A tyrosine on a strand of the target, a bacterial DUF2958 domain-containing protein, marks the site where our starting nanobody rests its CDR3 loop. All structures and outcomes here are computed predictions, and none comes from an assay.

Target: MKLITKEIQKILPPLYAQEDISTAKKMVYAKFFTPWSNWTWYVMEYDPKEKLCFGYVKGFENELGYFSLEELENLKGPHGLTIERDLYFKPCKWSEVV

Starting nanobody: QVQLQESGGGLVQAGGSLRLSCAASGITISNSLLAWYRQTPGKQRERIAIIYRSGEINYVDSVKGRFTISRDDAKNTMYLQMNSLIPEDTAVYYCNLLGFPGIRVPEFWGRGTQVTVSS

Predicted structure:
Amino acid sequence: MKLITKEIQKILPPLYAQEDISTAKKMVYAKFFTPWSNWTWYVMEYDPKEKLCFGYVKGFENELGYFSLEELENLKGPHGLTIERDLYFKPCKWSEVV
Amino acid sequence: QVQLQESGGGLVQAGGSLRLSCAASGITISNSLLAWYRQTPGKQRERIAIIYRSGEINYVDSVKGRFTISRDDAKNTMYLQMNSLIPEDTAVYYCNLLGFPGIRVPEFWGRGTQVTVSS
Repeated sequence: MKLITKEIQKILPPLYAQEDISTAKKMVYAKFFTPWSNWTWYVMEYDPKEKLCFGYVKGFENELGYFSLEELENLKGPHGLTIERDLYFKPCKWSEVV
Repeated sequence: QVQLQESGGGLVQAGGSLRLSCAASGITISNSLLAWYRQTPGKQRERIAIIYRSGEINYVDSVKGRFTISRDDAKNTMYLQMNSLIPEDTAVYYCNLLGFPGIRVPEFWGRGTQVTVSS
């Protein structure tokens, strides 16, 4: 499925736009997840030229980092499942996601 | 293990030129997002030049026309040619690399090289 829609892209800040904001106060604009496991990506910043996200990744290790939108959209899980966008997620501070 | 090593910094008179090099090991630069940053004491570091993976290049206005970013994939090295230097260009210069492909895109920094422009 398309993980970053035109609507989400309009509100996503560019890379480094939140560099001076503490992790707890950084805004999160989208949430992606694997339906077959517990991996979750929270998107804070985006560069459409590189299809590159910055945000928080929950999985084997939980950390801020960069991740590739193109690779997420192309990943195929078991039984033809793919990574999904949480349709009920609303933008909020990282501290409110907990 | 990935390492980025800057070289070519130093002291130069205003109006002069320097060429910075950033040699990469442990990763190839050919499929990477490459940038130069600089930082003066007490200020945020500033991204001054970037080569996108497409080959598109952008500069901040303060260096446009004076600085040229380039890469040599065969030498696994990125460059910054700095011409018409002014005292305001005095800073530590860092190379930056975001390594593709993969879902996780690791970020690497060099240790930095000092550039000092005297009047």

Numbering runs sequentially along each chain, not by an antibody scheme. The tyrosine is the target's Tyr66, and the binder's Val105 pairs with its backbone. Nearby, CDR2 faces a target loop bearing Lys49 and Glu50. Each trial changes the binder and is compared with the reference, the best design so far.

## Trial 1: position 102

Is the variant with tyrosine in place of Gly102, in CDR3, better, worse or the same as the reference?

Prediction: worse. Glycine only grazes the target's Ser68 and Glu71, and tyrosine does no more. The contacts leave the loss unexplained, though the loop may need glycine's flexibility.

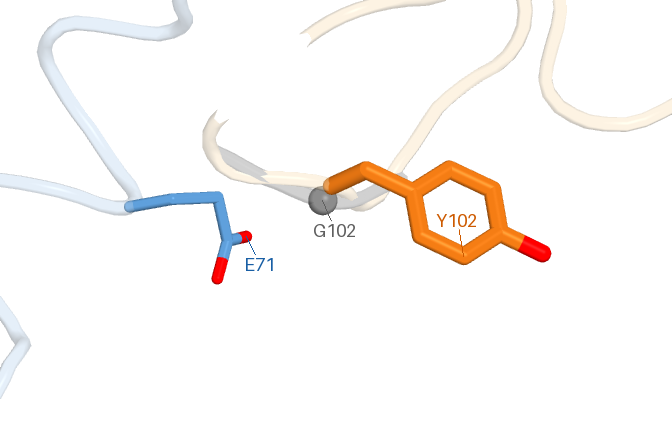
Tyrosine in place of Gly102 near the target's Glu71, with the old residue gray, the new orange and the target blue. In every panel, a dashed line is a polar contact in that particular model; the text goes by what most predictions agree on, which may be fewer bonds.

## Trial 2: position 107

What consequence does serine in place of Glu107, in CDR3, have for binding?

Prediction: binding becomes much weaker. Glutamate lies against the target's Tyr66, whereas the serine variant cannot be placed reliably. Serine is probably too short to cover the ring.

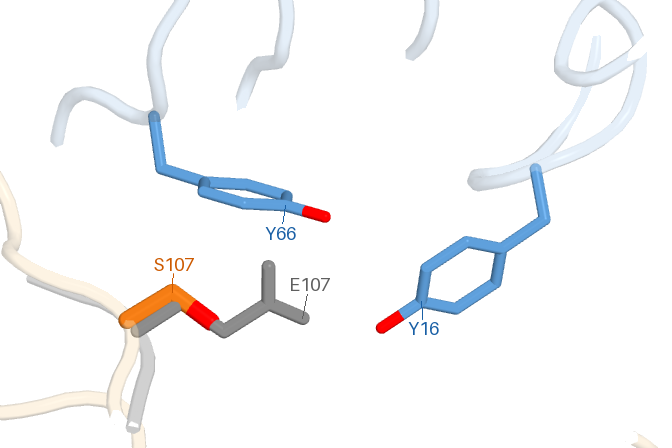
Serine in place of Glu107, with the target's Tyr16 and Tyr66.

## Trial 3: positions 100 and 103

What do leucine in place of Phe100 and tryptophan in place of Ile103 do to the strength of the complex?

Prediction: they weaken it greatly. In the reference's CDR3, Phe100 rests on the target's Leu52. Ile103 nestles against the target's Trp41, Glu71 and Leu72, and forms a backbone hydrogen bond with Ser68. The variant has no dependable binding geometry, and we cannot yet separate the two changes.

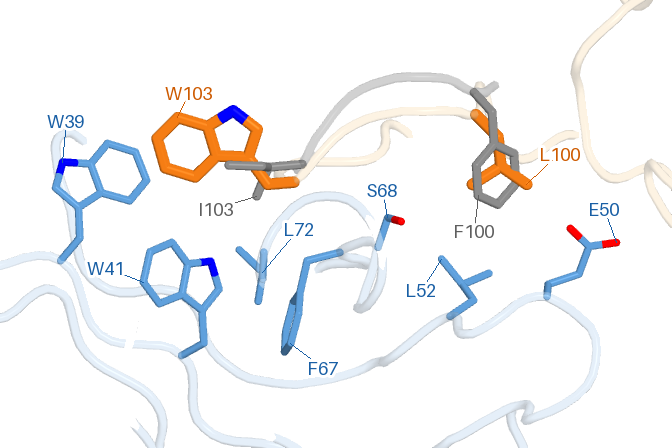
Leucine in place of Phe100 and tryptophan in place of Ile103, near the target's Trp41, Leu52 and Leu72.

## Trial 4: position 102

Is valine in place of Gly102 better, worse or the same for binding?

Prediction: far worse. Glycine's light touch on the target's Ser68 and Glu71 gives way to an uncertain placement of the whole binder. Valine branches close to the backbone, which may restrict this turn more than tyrosine does.

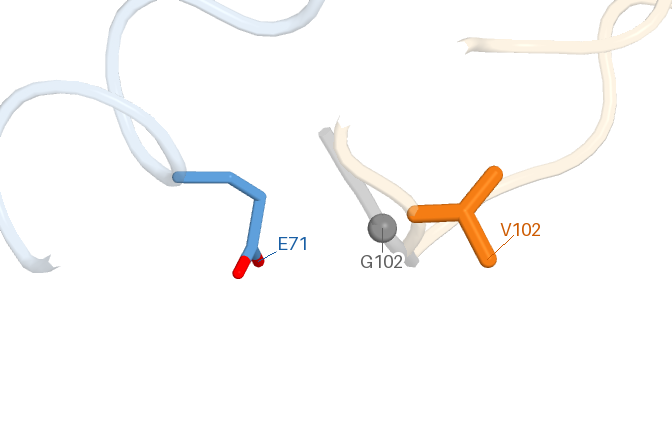
Valine in place of Gly102, with the target's Glu71.

## Trial 5: position 103

What consequence does phenylalanine in place of Ile103 have for binding?

Prediction: binding becomes much weaker. Isoleucine's fit against the target's Trp41, Glu71 and Leu72 has no trustworthy counterpart in the variant. Both side chains are hydrophobic, so shape seems to matter, and a flat ring may not fit.

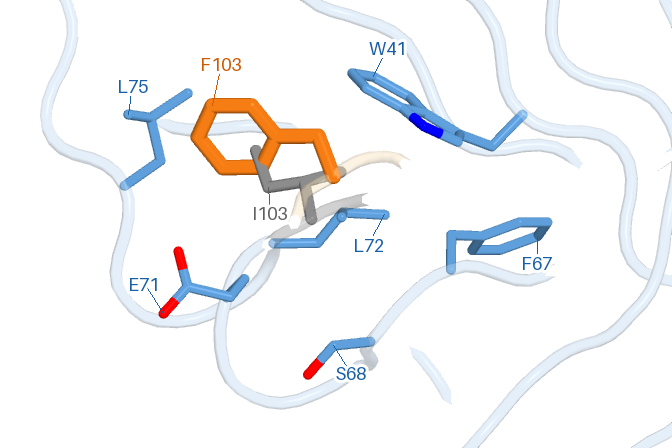
Phenylalanine in place of Ile103, among the target's Trp41, Glu71 and Leu72.

## Trial 6: positions 52 and 53

What do histidine in place of Tyr52 and tyrosine in place of Arg53, both in CDR2, do to the complex?

Prediction: they weaken it greatly. Tyr52 leans on the target's Lys49 and Glu50, while Arg53 holds Glu50 through packing, a salt bridge and hydrogen bonds involving backbone. The variant's position is unresolved. Losing the charge pair is a plausible cause, but either change could contribute.

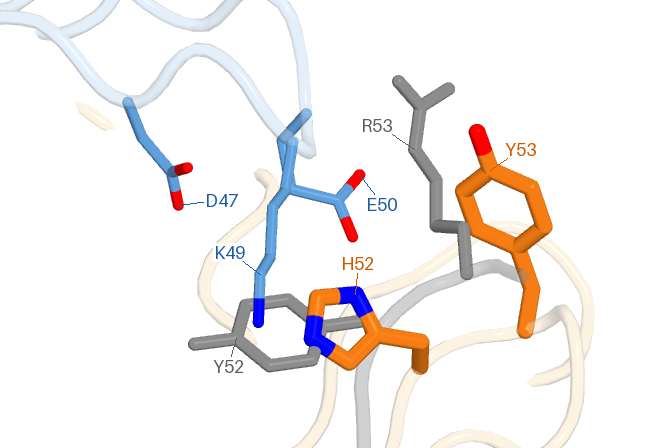
Histidine in place of Tyr52 and tyrosine in place of Arg53, laid onto the earlier pose beside the target's Asp47, Lys49 and Glu50.

## Trial 7: position 103

Is histidine in place of Ile103 better, worse or the same as the reference?

Prediction: worse. The loss is smaller than with phenylalanine, but again no reliable arrangement emerges. A polar ring probably substitutes poorly for isoleucine beside the target's Trp41 and Leu72.

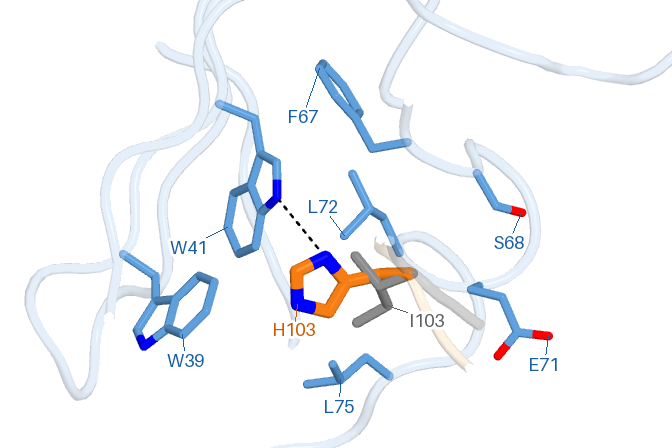
Histidine in place of Ile103, among the target's Trp41, Glu71 and Leu72.

## Trial 8: positions 53 and 103

What consequence do tyrosine in place of Arg53 and arginine in place of Ile103 have for binding?

Prediction: binding becomes much weaker. The pair removes the charge that meets the target's Glu50 and puts one where isoleucine touches Trp41 and Leu72. With no credible model of the complex, we cannot apportion the loss.

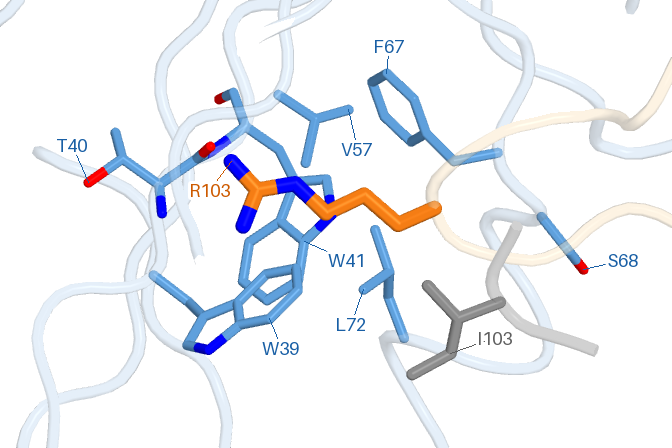
Arginine in place of Ile103, laid onto the earlier pose near the target's Trp41, Phe67 and Leu72.

## Trial 9: position 53

What does histidine in place of Arg53 do to the strength of the complex?

Prediction: it weakens it. Arginine grips the target's Glu50, while the histidine variant finds no clear placement. Histidine is shorter and mostly neutral, so this lone change suggests that reach and positive charge matter here.

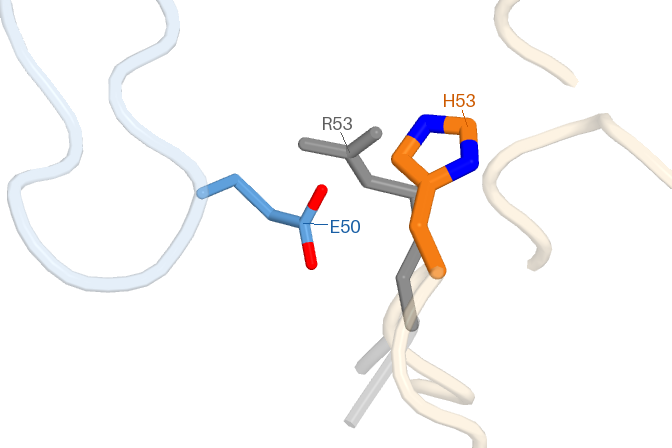
Histidine in place of Arg53, with the target's Glu50.

## Trial 10: positions 58 and 101

Is the variant with glutamate in place of Asn58 and phenylalanine in place of Pro101 better, worse or the same?

Prediction: better. In CDR2, asparagine hardly reaches the target's Lys49, but glutamate forms a salt bridge with it. In CDR3, proline brushes the target's Glu71, and phenylalanine makes no lasting contact. The bridge is the visible explanation, though the changes are not tested separately. Both enter the new reference.

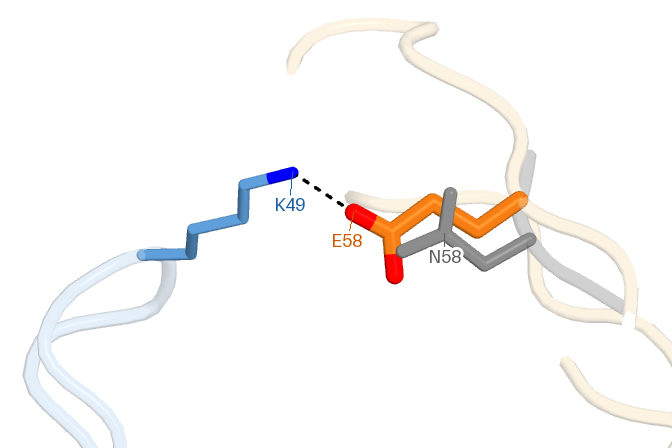
Glutamate in place of Asn58, with the target's Lys49.

## Trial 11: position 102

What consequence does alanine in place of Gly102 have for binding?

Prediction: binding becomes weaker. Alanine skims the target's Ser68 and Glu71 just as glycine does. Since even a methyl group costs something, the likely issue is a backbone shape that glycine adopts most easily.

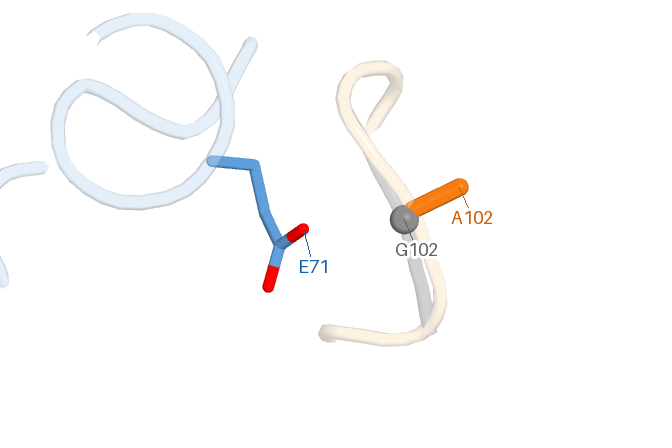
Alanine in place of Gly102, with the target's Glu71.

## Trial 12: position 100

What does leucine in place of Phe100, on its own, do to the complex?

Prediction: it weakens it greatly. Phenylalanine presses on the target's Leu52, whereas leucine merely brushes Leu52 and Glu50. The binder's Ile103 trades the target's Trp41 for Leu75, and framework Gln44 gains packing against the target's Asp20. The ring may therefore seat the whole loop, and its loss could suffice to explain trial 3.

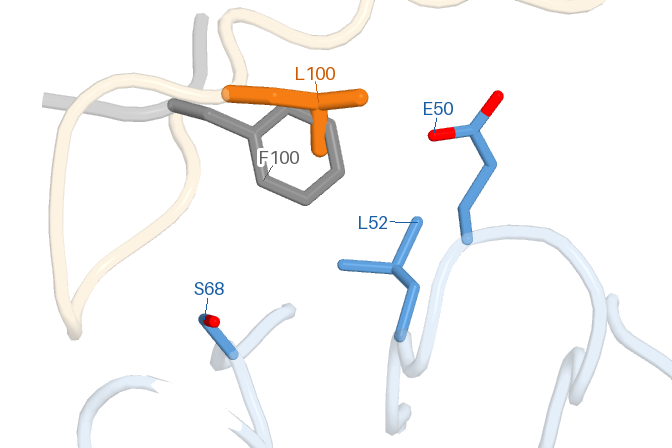
Leucine in place of Phe100, with the target's Glu50, Leu52 and Ser68.

## Trial 13: positions 52 and 58

Are valine in place of Tyr52 and serine in place of Glu58 better, worse or the same for binding?

Prediction: worse. Valine keeps tyrosine's contact with the target's Glu50 but loses Lys49, and serine gives up the salt bridge to that lysine. Framework Arg47 newly touches the target's Tyr16. Both shorter side chains withdraw from Lys49, so either may be responsible.

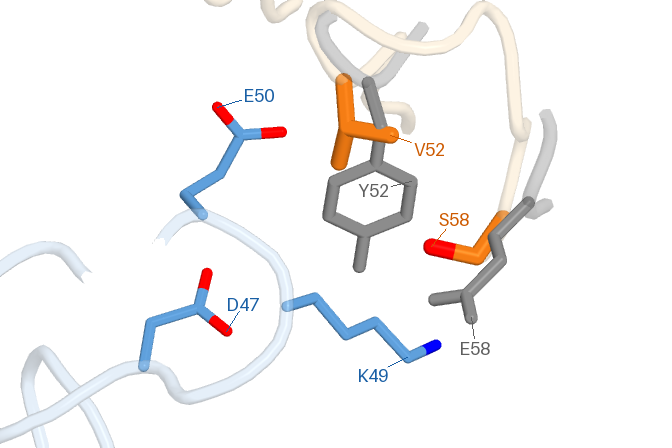
Valine in place of Tyr52 and serine in place of Glu58, with the target's Asp47, Lys49 and Glu50.

## Trial 14: position 56

What consequence does alanine in place of Glu56, in CDR2, have for binding?

Prediction: binding becomes much weaker. Glu56 forms a salt bridge with the target's Lys49, and with alanine the binder's position becomes uncertain. Glu58 is still present but apparently cannot stand in for it.

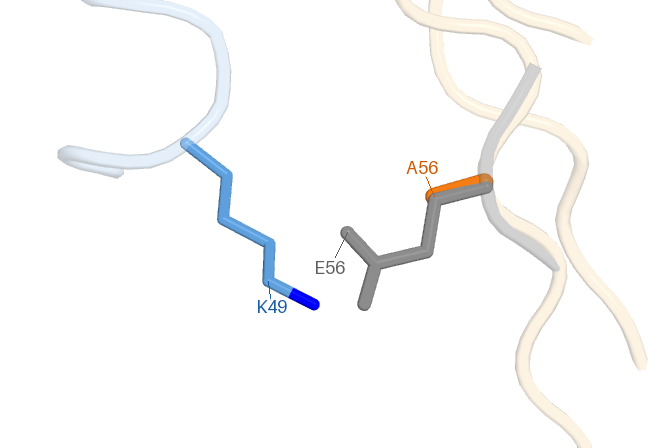
Alanine in place of Glu56, laid onto the earlier pose beside the target's Lys49.

## Trial 15: positions 58 and 104

What do asparagine in place of Glu58 and leucine in place of Arg104 do to the complex?

Prediction: nothing notable. Asparagine only grazes the target's Lys49, while in CDR3 leucine exchanges arginine's salt bridge with the target's Glu63 for packing on Val57. Either those bridges add little or the new packing offsets their loss, so be cautious about crediting Glu58 for trial 10. The reference stays.

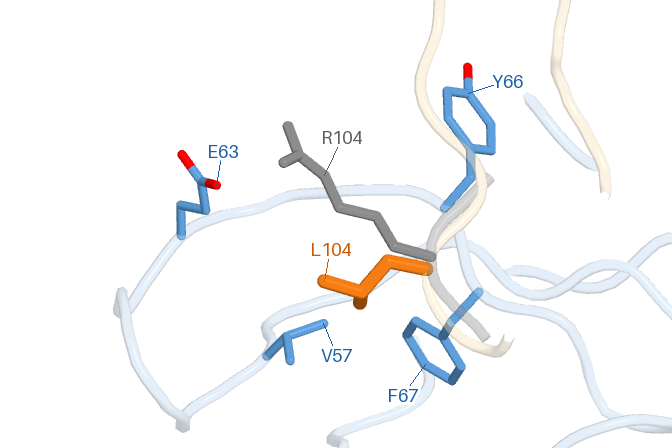
Leucine in place of Arg104, near the target's Val57, Glu63 and Tyr66.

## Trial 16: positions 52 and 103

Is the variant with glycine in place of Tyr52 and phenylalanine in place of Ile103 better, worse or the same?

Prediction: far worse, with no convincing placement. Glycine removes the ring lying on the target's Lys49 and Glu50, and phenylalanine replaces the isoleucine beside Leu72. That second change is very costly alone in trial 5, so we learn little about glycine.

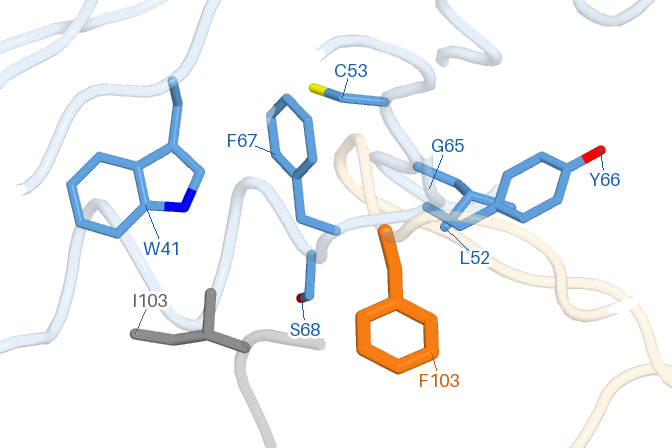
Phenylalanine in place of Ile103, laid onto the earlier pose near the target's Trp41, Phe67 and Ser68.

## Trial 17: position 98

What consequence does phenylalanine in place of Leu98, in CDR3, have for binding?

Prediction: binding becomes stronger. Leucine touches the target's Tyr66, while phenylalanine spans both Tyr66 and Leu52. The binder's Glu107 gains packing on the target's Tyr16 and a hydrogen bond to Tyr66. Framework Tyr37 and Gln44 lose their hydrogen bonds to the target's Tyr16 and Asp20, but fuller hydrophobic coverage seems to outweigh this. Phe98 joins the reference.

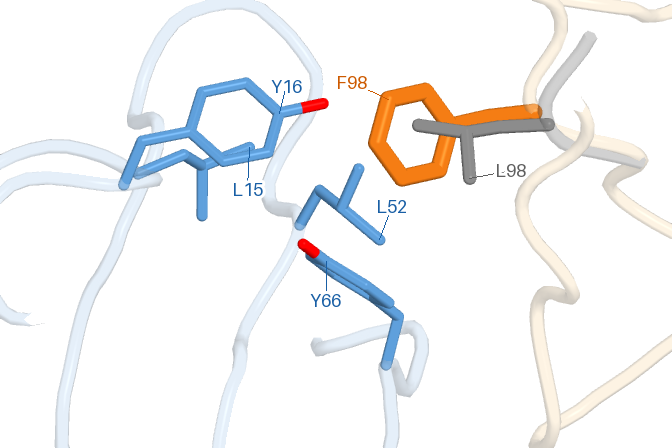
Phenylalanine in place of Leu98, with the target's Leu15, Tyr16, Leu52 and Tyr66.

## Trial 18: position 104

What does lysine in place of Arg104 do to the strength of the complex?

Prediction: nothing notable. Lysine keeps the salt bridge with the target's Glu63. Together with trial 15, this suggests a tolerant position. The reference keeps arginine.

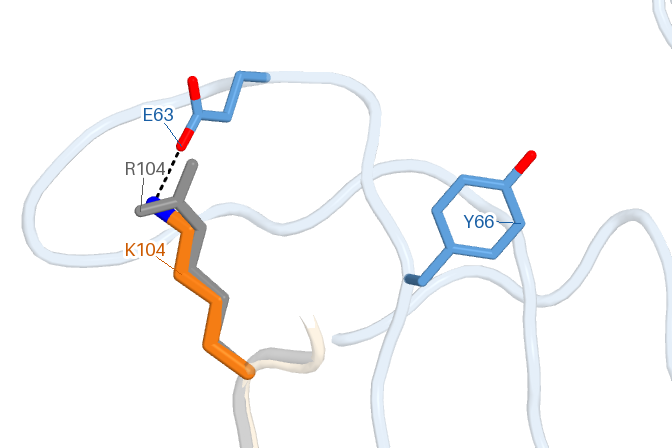
Lysine in place of Arg104, with the target's Glu63 and Tyr66.

## Trial 19: position 52

Is arginine in place of Tyr52 better, worse or the same as the reference?

Prediction: better. Arginine preserves tyrosine's packing on the target's Lys49 and Glu50 and adds salt bridges with Asp47 and Glu50. It also brings a positive charge near Lys49, but attraction to the acids appears to prevail. Arg52 is kept.

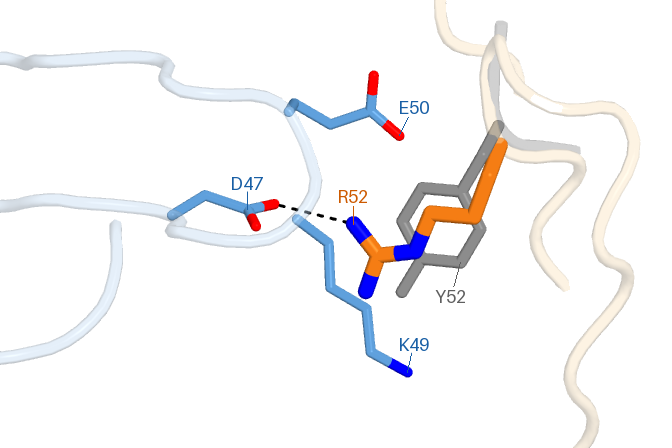
Arginine in place of Tyr52, with the target's Asp47, Lys49 and Glu50.

## What the target asks of a binder

The best design carries Arg52, Glu58, Phe98 and Phe101. It is predicted to bind far better than the starting nanobody, and its interface is modelled with confidence.

Final nanobody: QVQLQESGGGLVQAGGSLRLSCAASGITISNSLLAWYRQTPGKQRERIAIIRRSGEIEYVDSVKGRFTISRDDAKNTMYLQMNSLIPEDTAVYYCNLFGFFGIRVPEFWGRGTQVTVSS

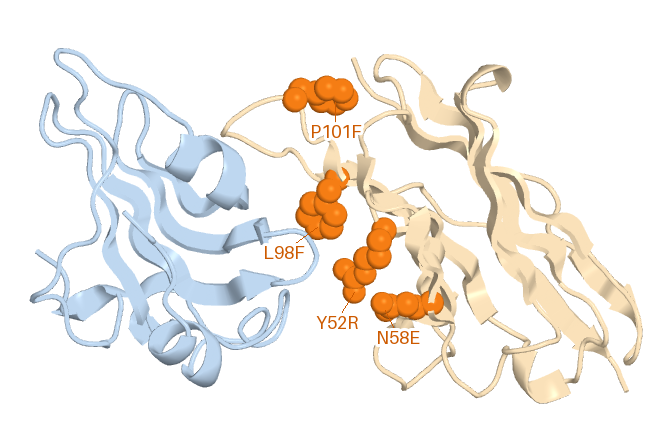
The final complex, target pale blue and binder pale orange, with side chains that differ from the start as orange spheres.

In CDR2, the predictions favor long side chains with matching charges: arginines at 52 and 53 for the target's acidic loop residues, and glutamate at 56 for its Lys49. Glutamate at 58 also pairs with that lysine, though its own benefit is uncertain.

In CDR3, they favor phenylalanines at 98 and 100 over the target's Leu52, with Phe98 and Glu107 also covering Tyr66. Ile103 and Val105 pair with the backbone of the target's Ser68 and Tyr66 and add compact hydrophobic packing, although Val105 is never varied. Position 104 appears tolerant, and the role of Phe101 remains unclear.

The predictions argue against replacing Gly102, putting rings at 103, shrinking Phe100 or Glu107, and removing the charge of Arg53 or Glu56.